A methionine on a helix of the target, a Mor transcription activator domain-containing protein from Bacillota, lies amid the nonpolar side chains of a nanobody. The structures and outcomes described here are all model predictions, not experimental results.

Target sequence: MKYSKADKVLPIEIVEIIQQYIDGEYLYIPRKVGKEKSWGEKSGTRNMLDVRNKDIYSKYLKGATIMELSSEFYLSDKSIRRIICEQKKKCSNST

Starting nanobody: QVQLVESGGGLVQAGGSLRLSCAASGYISSIYVIGWFRQAPGKEREGVAAMAWGGDTTLYADSVKGRFTISRDKGKNTVYLQMDSLKPEDTATYYCAALRPYRGGLYKLQWGQGTQVTVSS

Numbering runs sequentially along each chain, not by an antibody scheme. The methionine is target Met48, met by binder Val33 in CDR1, Phe37 in the framework, and Leu99 and Leu109 in CDR3. Each variant is built on and compared with the best design so far, called the reference, initially the starting nanobody.

Once Gly35Arg/Ala50Leu is introduced, the predicted interaction weakens sharply, and the edits are dropped. Binder Gly35 in CDR1 and Ala50 in CDR2 both graze target Met48, and the alanine also brushes target Val51. The variant cannot be placed reliably on the target, plausibly because larger side chains do not fit so near the helix.

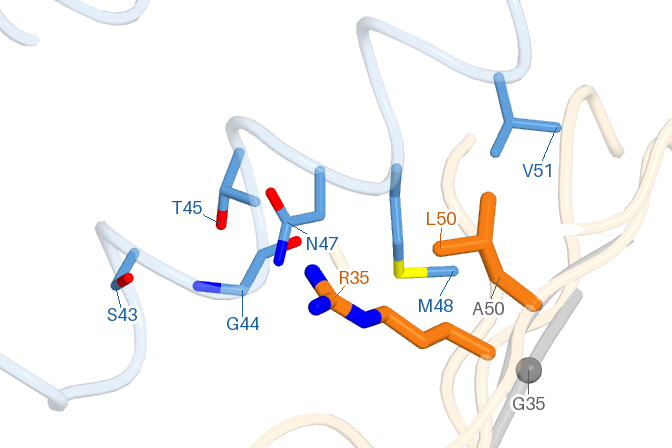
Gly35Arg/Ala50Leu laid onto the reference pose, with old side chains gray, new ones orange, and target residues, including Met48 and Val51, blue. These views use one predicted model apiece and draw its polar contacts as dashes; a bond that most other predictions lack is treated as absent in the text.

Predicted binding after Ser30Asn/Leu99Gly is greatly reduced, so the reference stands. Binder Ser30 in CDR1 only skims target Tyr74, whereas binder Leu99 rests against target Met48 and Leu49. No dependable complex emerges. Glycine removes that hydrophobic side chain entirely, making it the likelier cause.

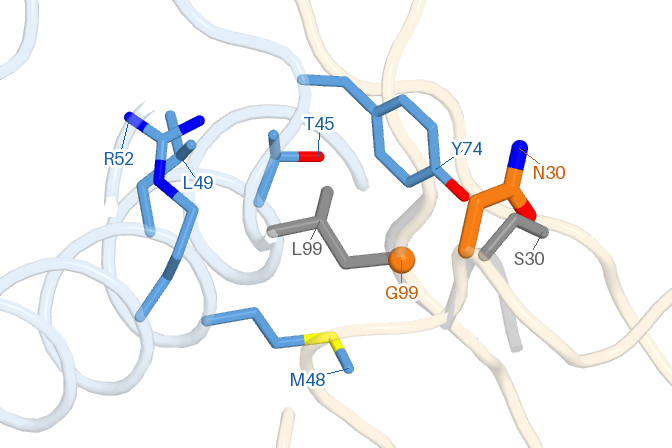
Ser30Asn/Leu99Gly laid onto the reference pose, with target Met48, Leu49 and Tyr74.

From what the model says, Val33Leu/Thr57Trp likely diminishes binding, and it is set aside. Binder Leu33 keeps valine's contacts with target Met48 and Val51 but loses target Arg52. In CDR2, Trp57 keeps target Val51 but loses target Lys54. The nanobody shifts, forming hydrogen bonds to target Asp55 and Gly40 while giving up those to target Phe73 and Lys59. The added bulk may force a poorer fit.

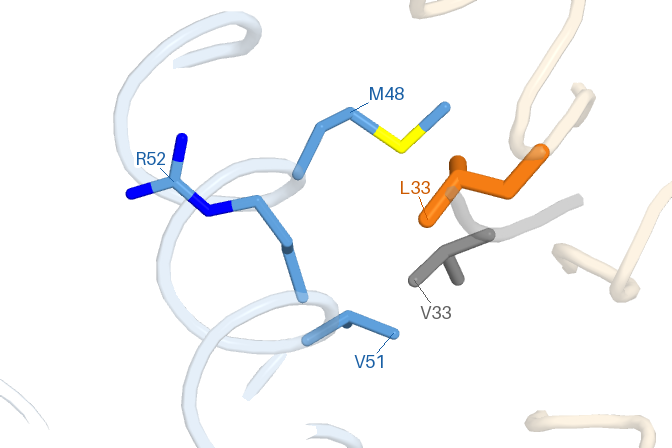
Val33Leu beside target Met48, Val51 and Arg52.

With Val33Phe/Leu99Thr in place, the modelled interaction becomes far weaker, and the reference stays. Binder Val33 and Leu99 both lie against target Met48, but their replacements yield no trustworthy arrangement. A large ring may crowd the helix, while the shorter, polar threonine may cover it poorly.

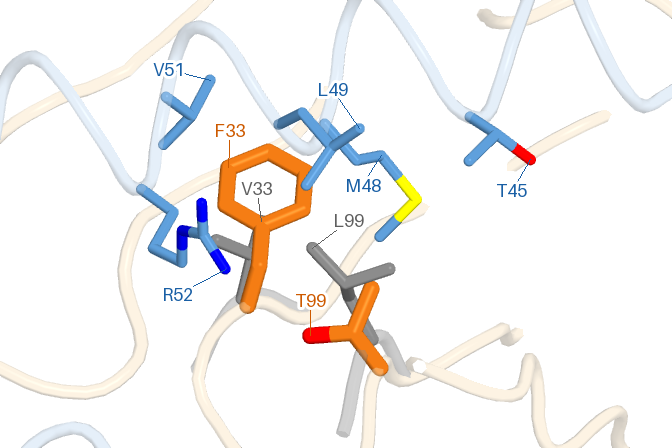
Val33Phe/Leu99Thr laid onto the reference pose, with target Met48, Leu49, Val51 and Arg52.

Computed binding after Tyr32Glu/Leu106Val is about unchanged, and neither edit is kept. In CDR1, Glu32 still lies against target Arg52 and Phe73 but lacks tyrosine's hydrogen bond to the latter's backbone. In CDR3, Val106 loses leucine's contact with target Ile12. The pose moves, bringing binder Phe37 and Leu59 onto target Trp39 and letting binder Tyr107 hydrogen-bond to target Arg52, which may offset the losses.

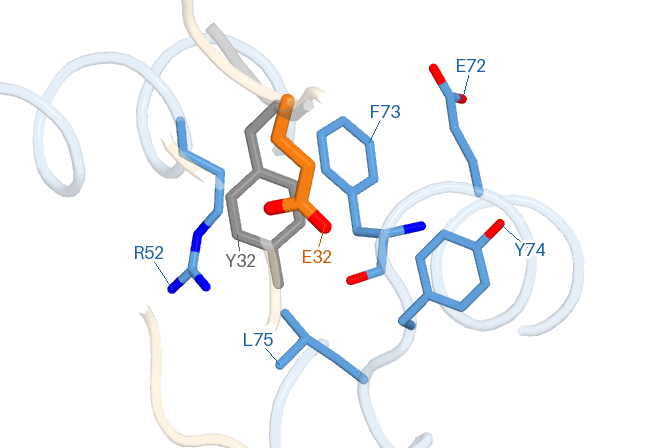
Tyr32Glu beside target Arg52, Glu72 and Phe73.

The model suggests that Tyr32Phe/Leu99Trp severely diminishes binding, so the pair is discarded. Phenylalanine lacks the hydroxyl that binder Tyr32 offers to the backbone of target Phe73. Tryptophan is much bulkier than the leucine beside target Met48 and Leu49. With no credible complex to inspect, crowding there remains an inference.

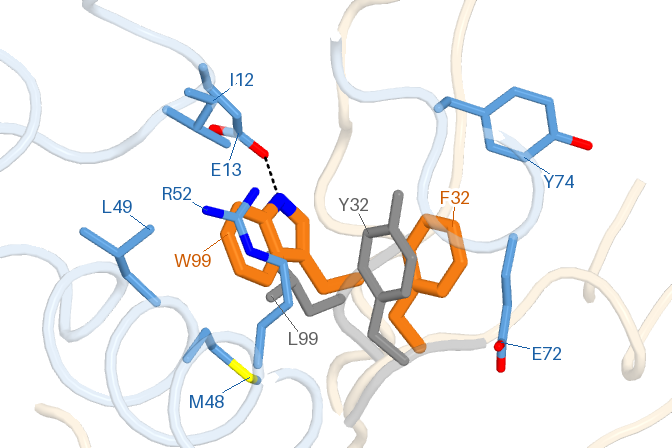
Tyr32Phe/Leu99Trp with target Met48, Leu49, Arg52 and Tyr74.

Once Leu99Ala/Tyr107Phe is introduced, the predicted interaction weakens, and the reference holds. In the reference, CDR3's Tyr107 touches target Pro11, Thr45 and Leu49, while binder Leu99 covers target Met48 and Leu49. The variant's placement is uncertain. Glycine, threonine, tryptophan and alanine at binder position 99 all accompany losses, suggesting that leucine's size and shape suit this spot, though none is tested alone.

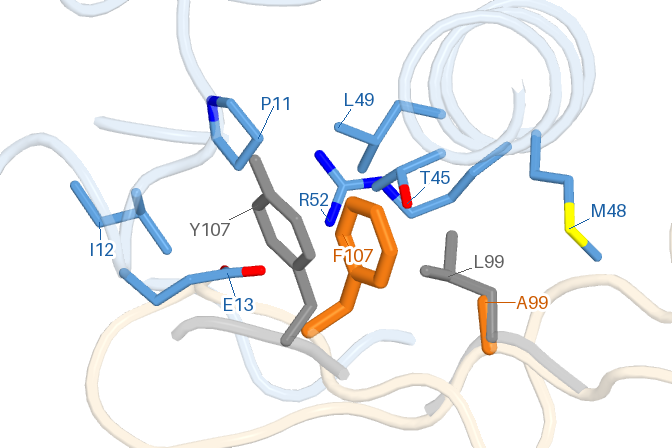
Leu99Ala/Tyr107Phe laid onto the reference pose, with target Pro11, Thr45, Met48 and Leu49.

Expected binding after Gly55Tyr/Ala97Val is much reduced, and both edits are dropped. Binder Gly55 in CDR2 lightly touches target Asp55, as binder Ala97 in CDR3 does target Met48. The model finds no convincing pose for the variant. Either position may lack room, or the loop may need glycine's flexibility.

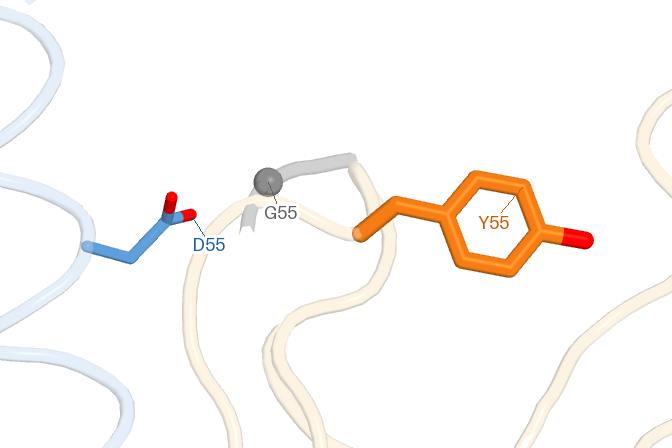
Gly55Tyr beside target Asp55.

According to the model, Tyr27Leu/Gly54Arg likely has little effect on binding, so it is not carried forward. Leu27 in CDR1 loses tyrosine's hydrogen bond to target Tyr74. Arg54 in CDR2 keeps glycine's bond to target Lys59, which uses the binder's backbone. Binder Asp56 gains a salt bridge with target Lys62, and binder Leu59 reaches target Trp39, perhaps in compensation.

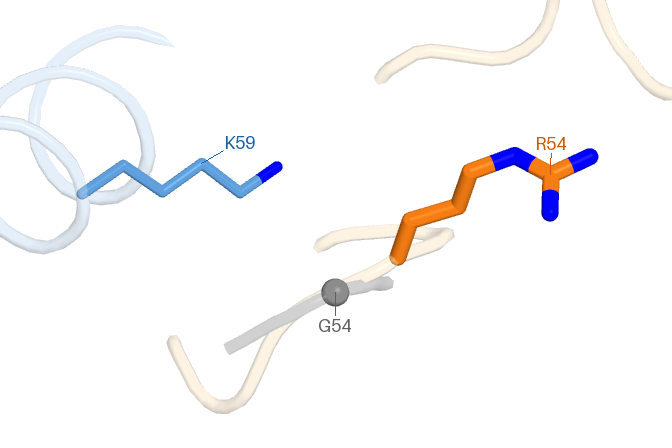
Gly54Arg beside target Lys59.

With Tyr27His/Tyr32Phe introduced, the computed interaction persists at about the same strength, and the reference remains. Both tyrosines' hydrogen bonds disappear, as does the bond to target Lys59, although binder Phe32 nestles against target Arg52, Phe73 and Tyr74. The shifted nanobody engages target Trp39 through its own Gly47, Leu59 and Ala61. Since Tyr32Phe is tolerated here, Leu99Trp probably explains the earlier loss.

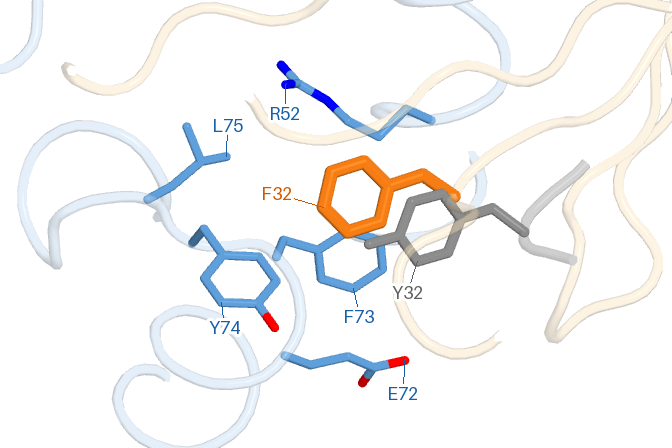
Tyr32Phe beside target Arg52, Phe73 and Tyr74.

Predicted binding after Thr57Ser/Pro101Arg is improved, and this variant becomes the reference. Binder Ser57 contacts target Lys54 and Asp55, where threonine met target Val51 and Lys54. In CDR3, Arg101 leans on target Tyr74, as proline did. As the pose adjusts, binder Thr58 gains a backbone hydrogen bond to target Lys54, and binder Gly54 loses its bond to target Lys59. Binder Tyr32 moves its hydrogen bond to the backbone of target Glu72 and yields target Arg52 to binder Tyr107. A small polar serine may suit its charged neighbours, but either edit could be responsible.

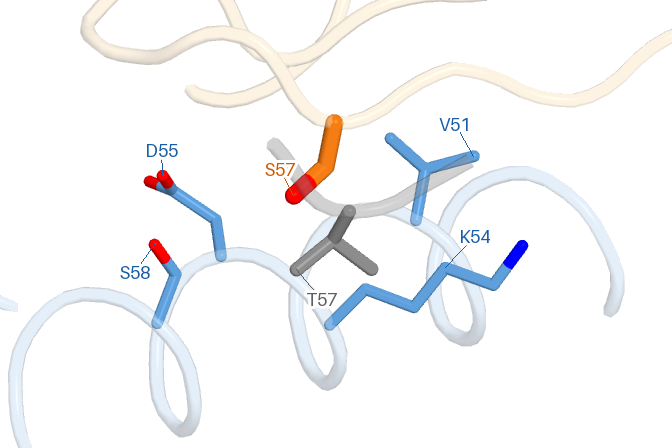
Thr57Ser beside target Val51, Lys54 and Asp55.

From what the model says, Gly35Arg/Arg103Tyr likely cuts binding drastically, and it is rejected. Binder Arg103 in CDR3 has no lasting target contact, while binder Gly35 sits just within reach of target Met48. The variant has no reliable placement. Gly35Arg is shared with an earlier large loss, supporting the idea that a long, charged side chain does not fit here.

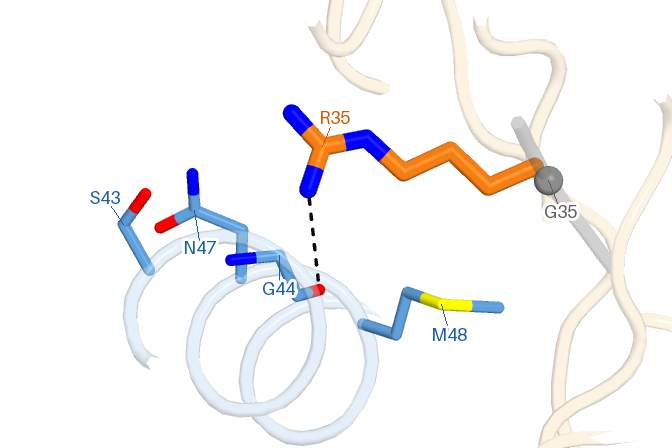
Gly35Arg beside target Gly44, Asn47 and Met48.

Modelled binding after Tyr32Ser/Gly54Arg is essentially unchanged, so the reference stays. Binder Ser32 loses the hydrogen bond to target Glu72 and only brushes target Arg52 and Phe73. Binder Arg54 restores the backbone bond to target Lys59, and the salt bridge from binder Asp56 to target Lys62 reappears. Gains in CDR2 may balance the missing ring.

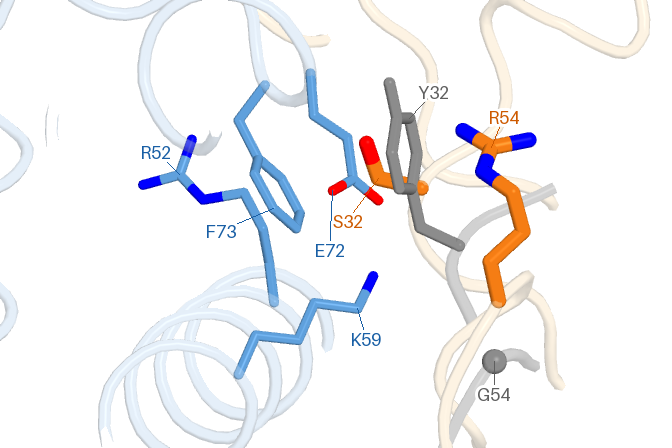
Tyr32Ser/Gly54Arg with target Arg52, Lys59, Glu72 and Phe73.

The model indicates that Ile28Thr/Ile34Met likely enhances binding, and both CDR1 edits join the reference. Binder position 28 has no stable target contact before or after, and position 34 still only grazes target Met48. Binder Leu109 gains a contact with target Gly44, but the contacts do not clearly explain the improvement.

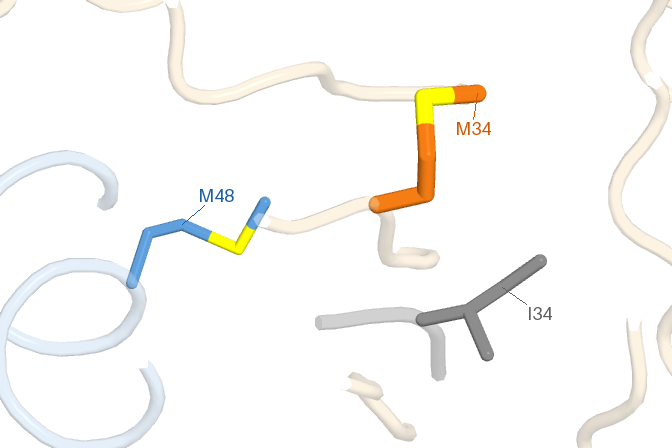
Ile34Met beside target Met48.

Once Gly54Asn/Arg100Val is introduced, the predicted interaction strengthens, and the pair is carried forward. Binder Asn54 makes a backbone hydrogen bond to target Lys59, which glycine only skimmed. Position 100 in CDR3 makes no steady contact either way. Binder Asp56 pairs with target Lys62, while binder Ala50 and Leu59 reach target Trp39 and Asp50, respectively. The Gly54Arg variants show both lysine contacts without a net gain, so these may not be the whole explanation.

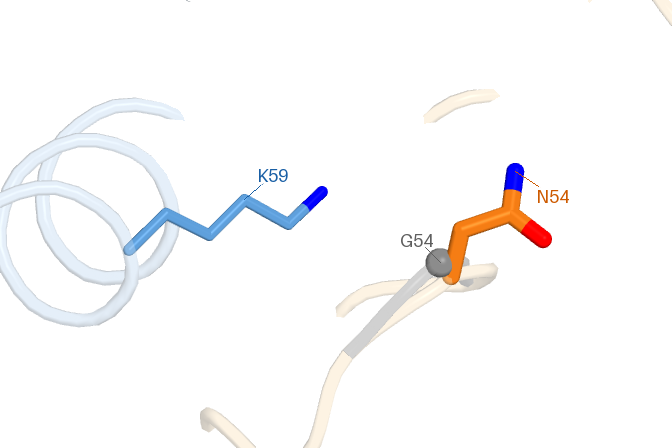
Gly54Asn beside target Lys59.

Expected binding after Leu59Ile/Leu109Val is about the same, and the leucines stay. In CDR2, Leu59 spans target Trp39, Asp50, Val51 and Lys54, whereas isoleucine retains only the tryptophan. Binder Val109 keeps target Thr45 and Met48 but loses target Gly44, which binder Trp111 picks up. Both positions seem to tolerate a similar aliphatic side chain.

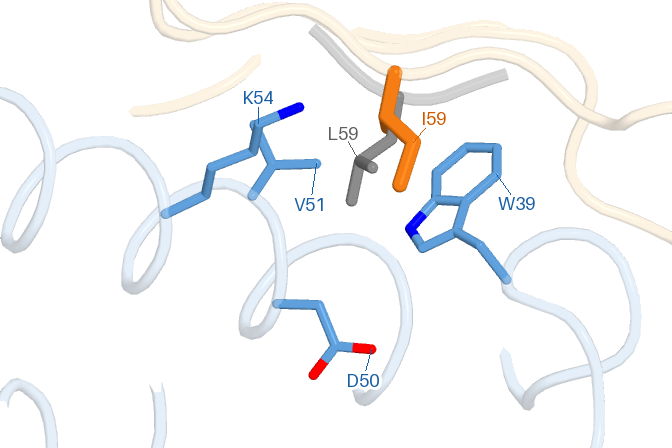
Leu59Ile beside target Trp39, Asp50, Val51 and Lys54.

By the model's account, Tyr32Ser/Arg101Thr likely diminishes binding greatly, and it is not kept. Binder Ser32 touches target Arg52 and Phe73 but loses the bond to target Glu72, while binder Thr101 still meets target Tyr74. Elsewhere, binder Phe37, Gly47 and Ser57 lose contacts with target Asn47, Gly40 and Lys54, respectively, although binder Leu59 and Tyr107 gain others. Tyr32Ser is tolerated in an earlier background, so suspicion falls on Arg101Thr or the combination.

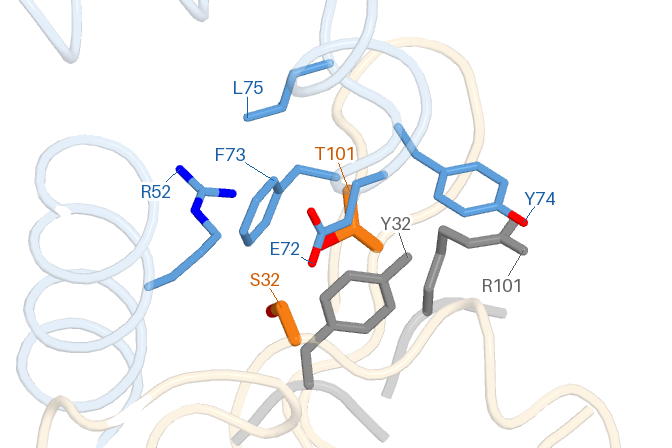
Tyr32Ser/Arg101Thr with target Arg52, Glu72, Phe73 and Tyr74.

The best design overall carries Ile28Thr/Ile34Met/Gly54Asn/Thr57Ser/Arg100Val/Pro101Arg. It is predicted to bind far better than the starting nanobody, and its interface is modelled with confidence.

Final sequence: QVQLVESGGGLVQAGGSLRLSCAASGYTSSIYVMGWFRQAPGKEREGVAAMAWNGDSTLYADSVKGRFTISRDKGKNTVYLQMDSLKPEDTATYYCAALVRYRGGLYKLQWGQGTQVTVSS

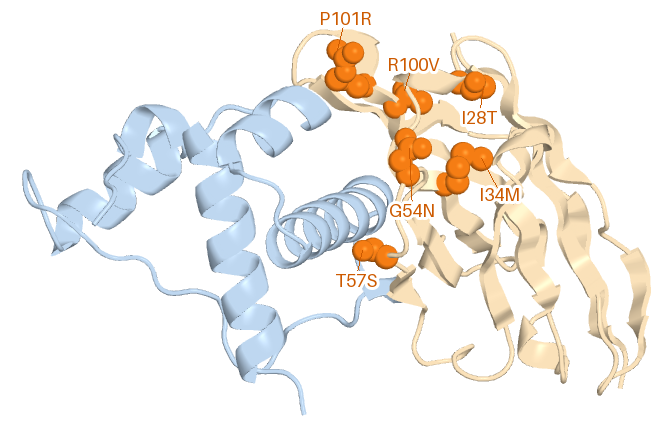
The whole final complex, with the target pale blue, the binder pale orange, and side chains that differ from the start as orange spheres.

The predictions favor a closely fitted hydrophobic centre around target Met48, Leu49 and Val51. The binder supplies it with valine at 33, phenylalanine at 37, leucine at 99, and medium aliphatic side chains at 59 and 109, with position 59 also reaching target Trp39.

Around that centre, they favor a polar CDR2: a small Ser57 beside target Lys54 and Asp55, an acidic Asp56 facing target Lys62, and backbone hydrogen bonds from binder positions 54 and 58. Binder Tyr32, Arg101 and Tyr107 cover target Glu72 to Tyr74, although position 32 accepts several substitutes. Binder Thr28, Met34 and Val100 belong to favorable pairs despite little direct contact.

The predictions disfavor variants that replace binder Leu99, enlarge positions 33 and 57, add bulk at the small residues 35, 50, 55 and 97, or give up Tyr32 and Arg101 together. Because every edit comes paired with another, the best supported advice is what recurs: keep leucine at binder position 99, valine at 33, and arginine away from 35.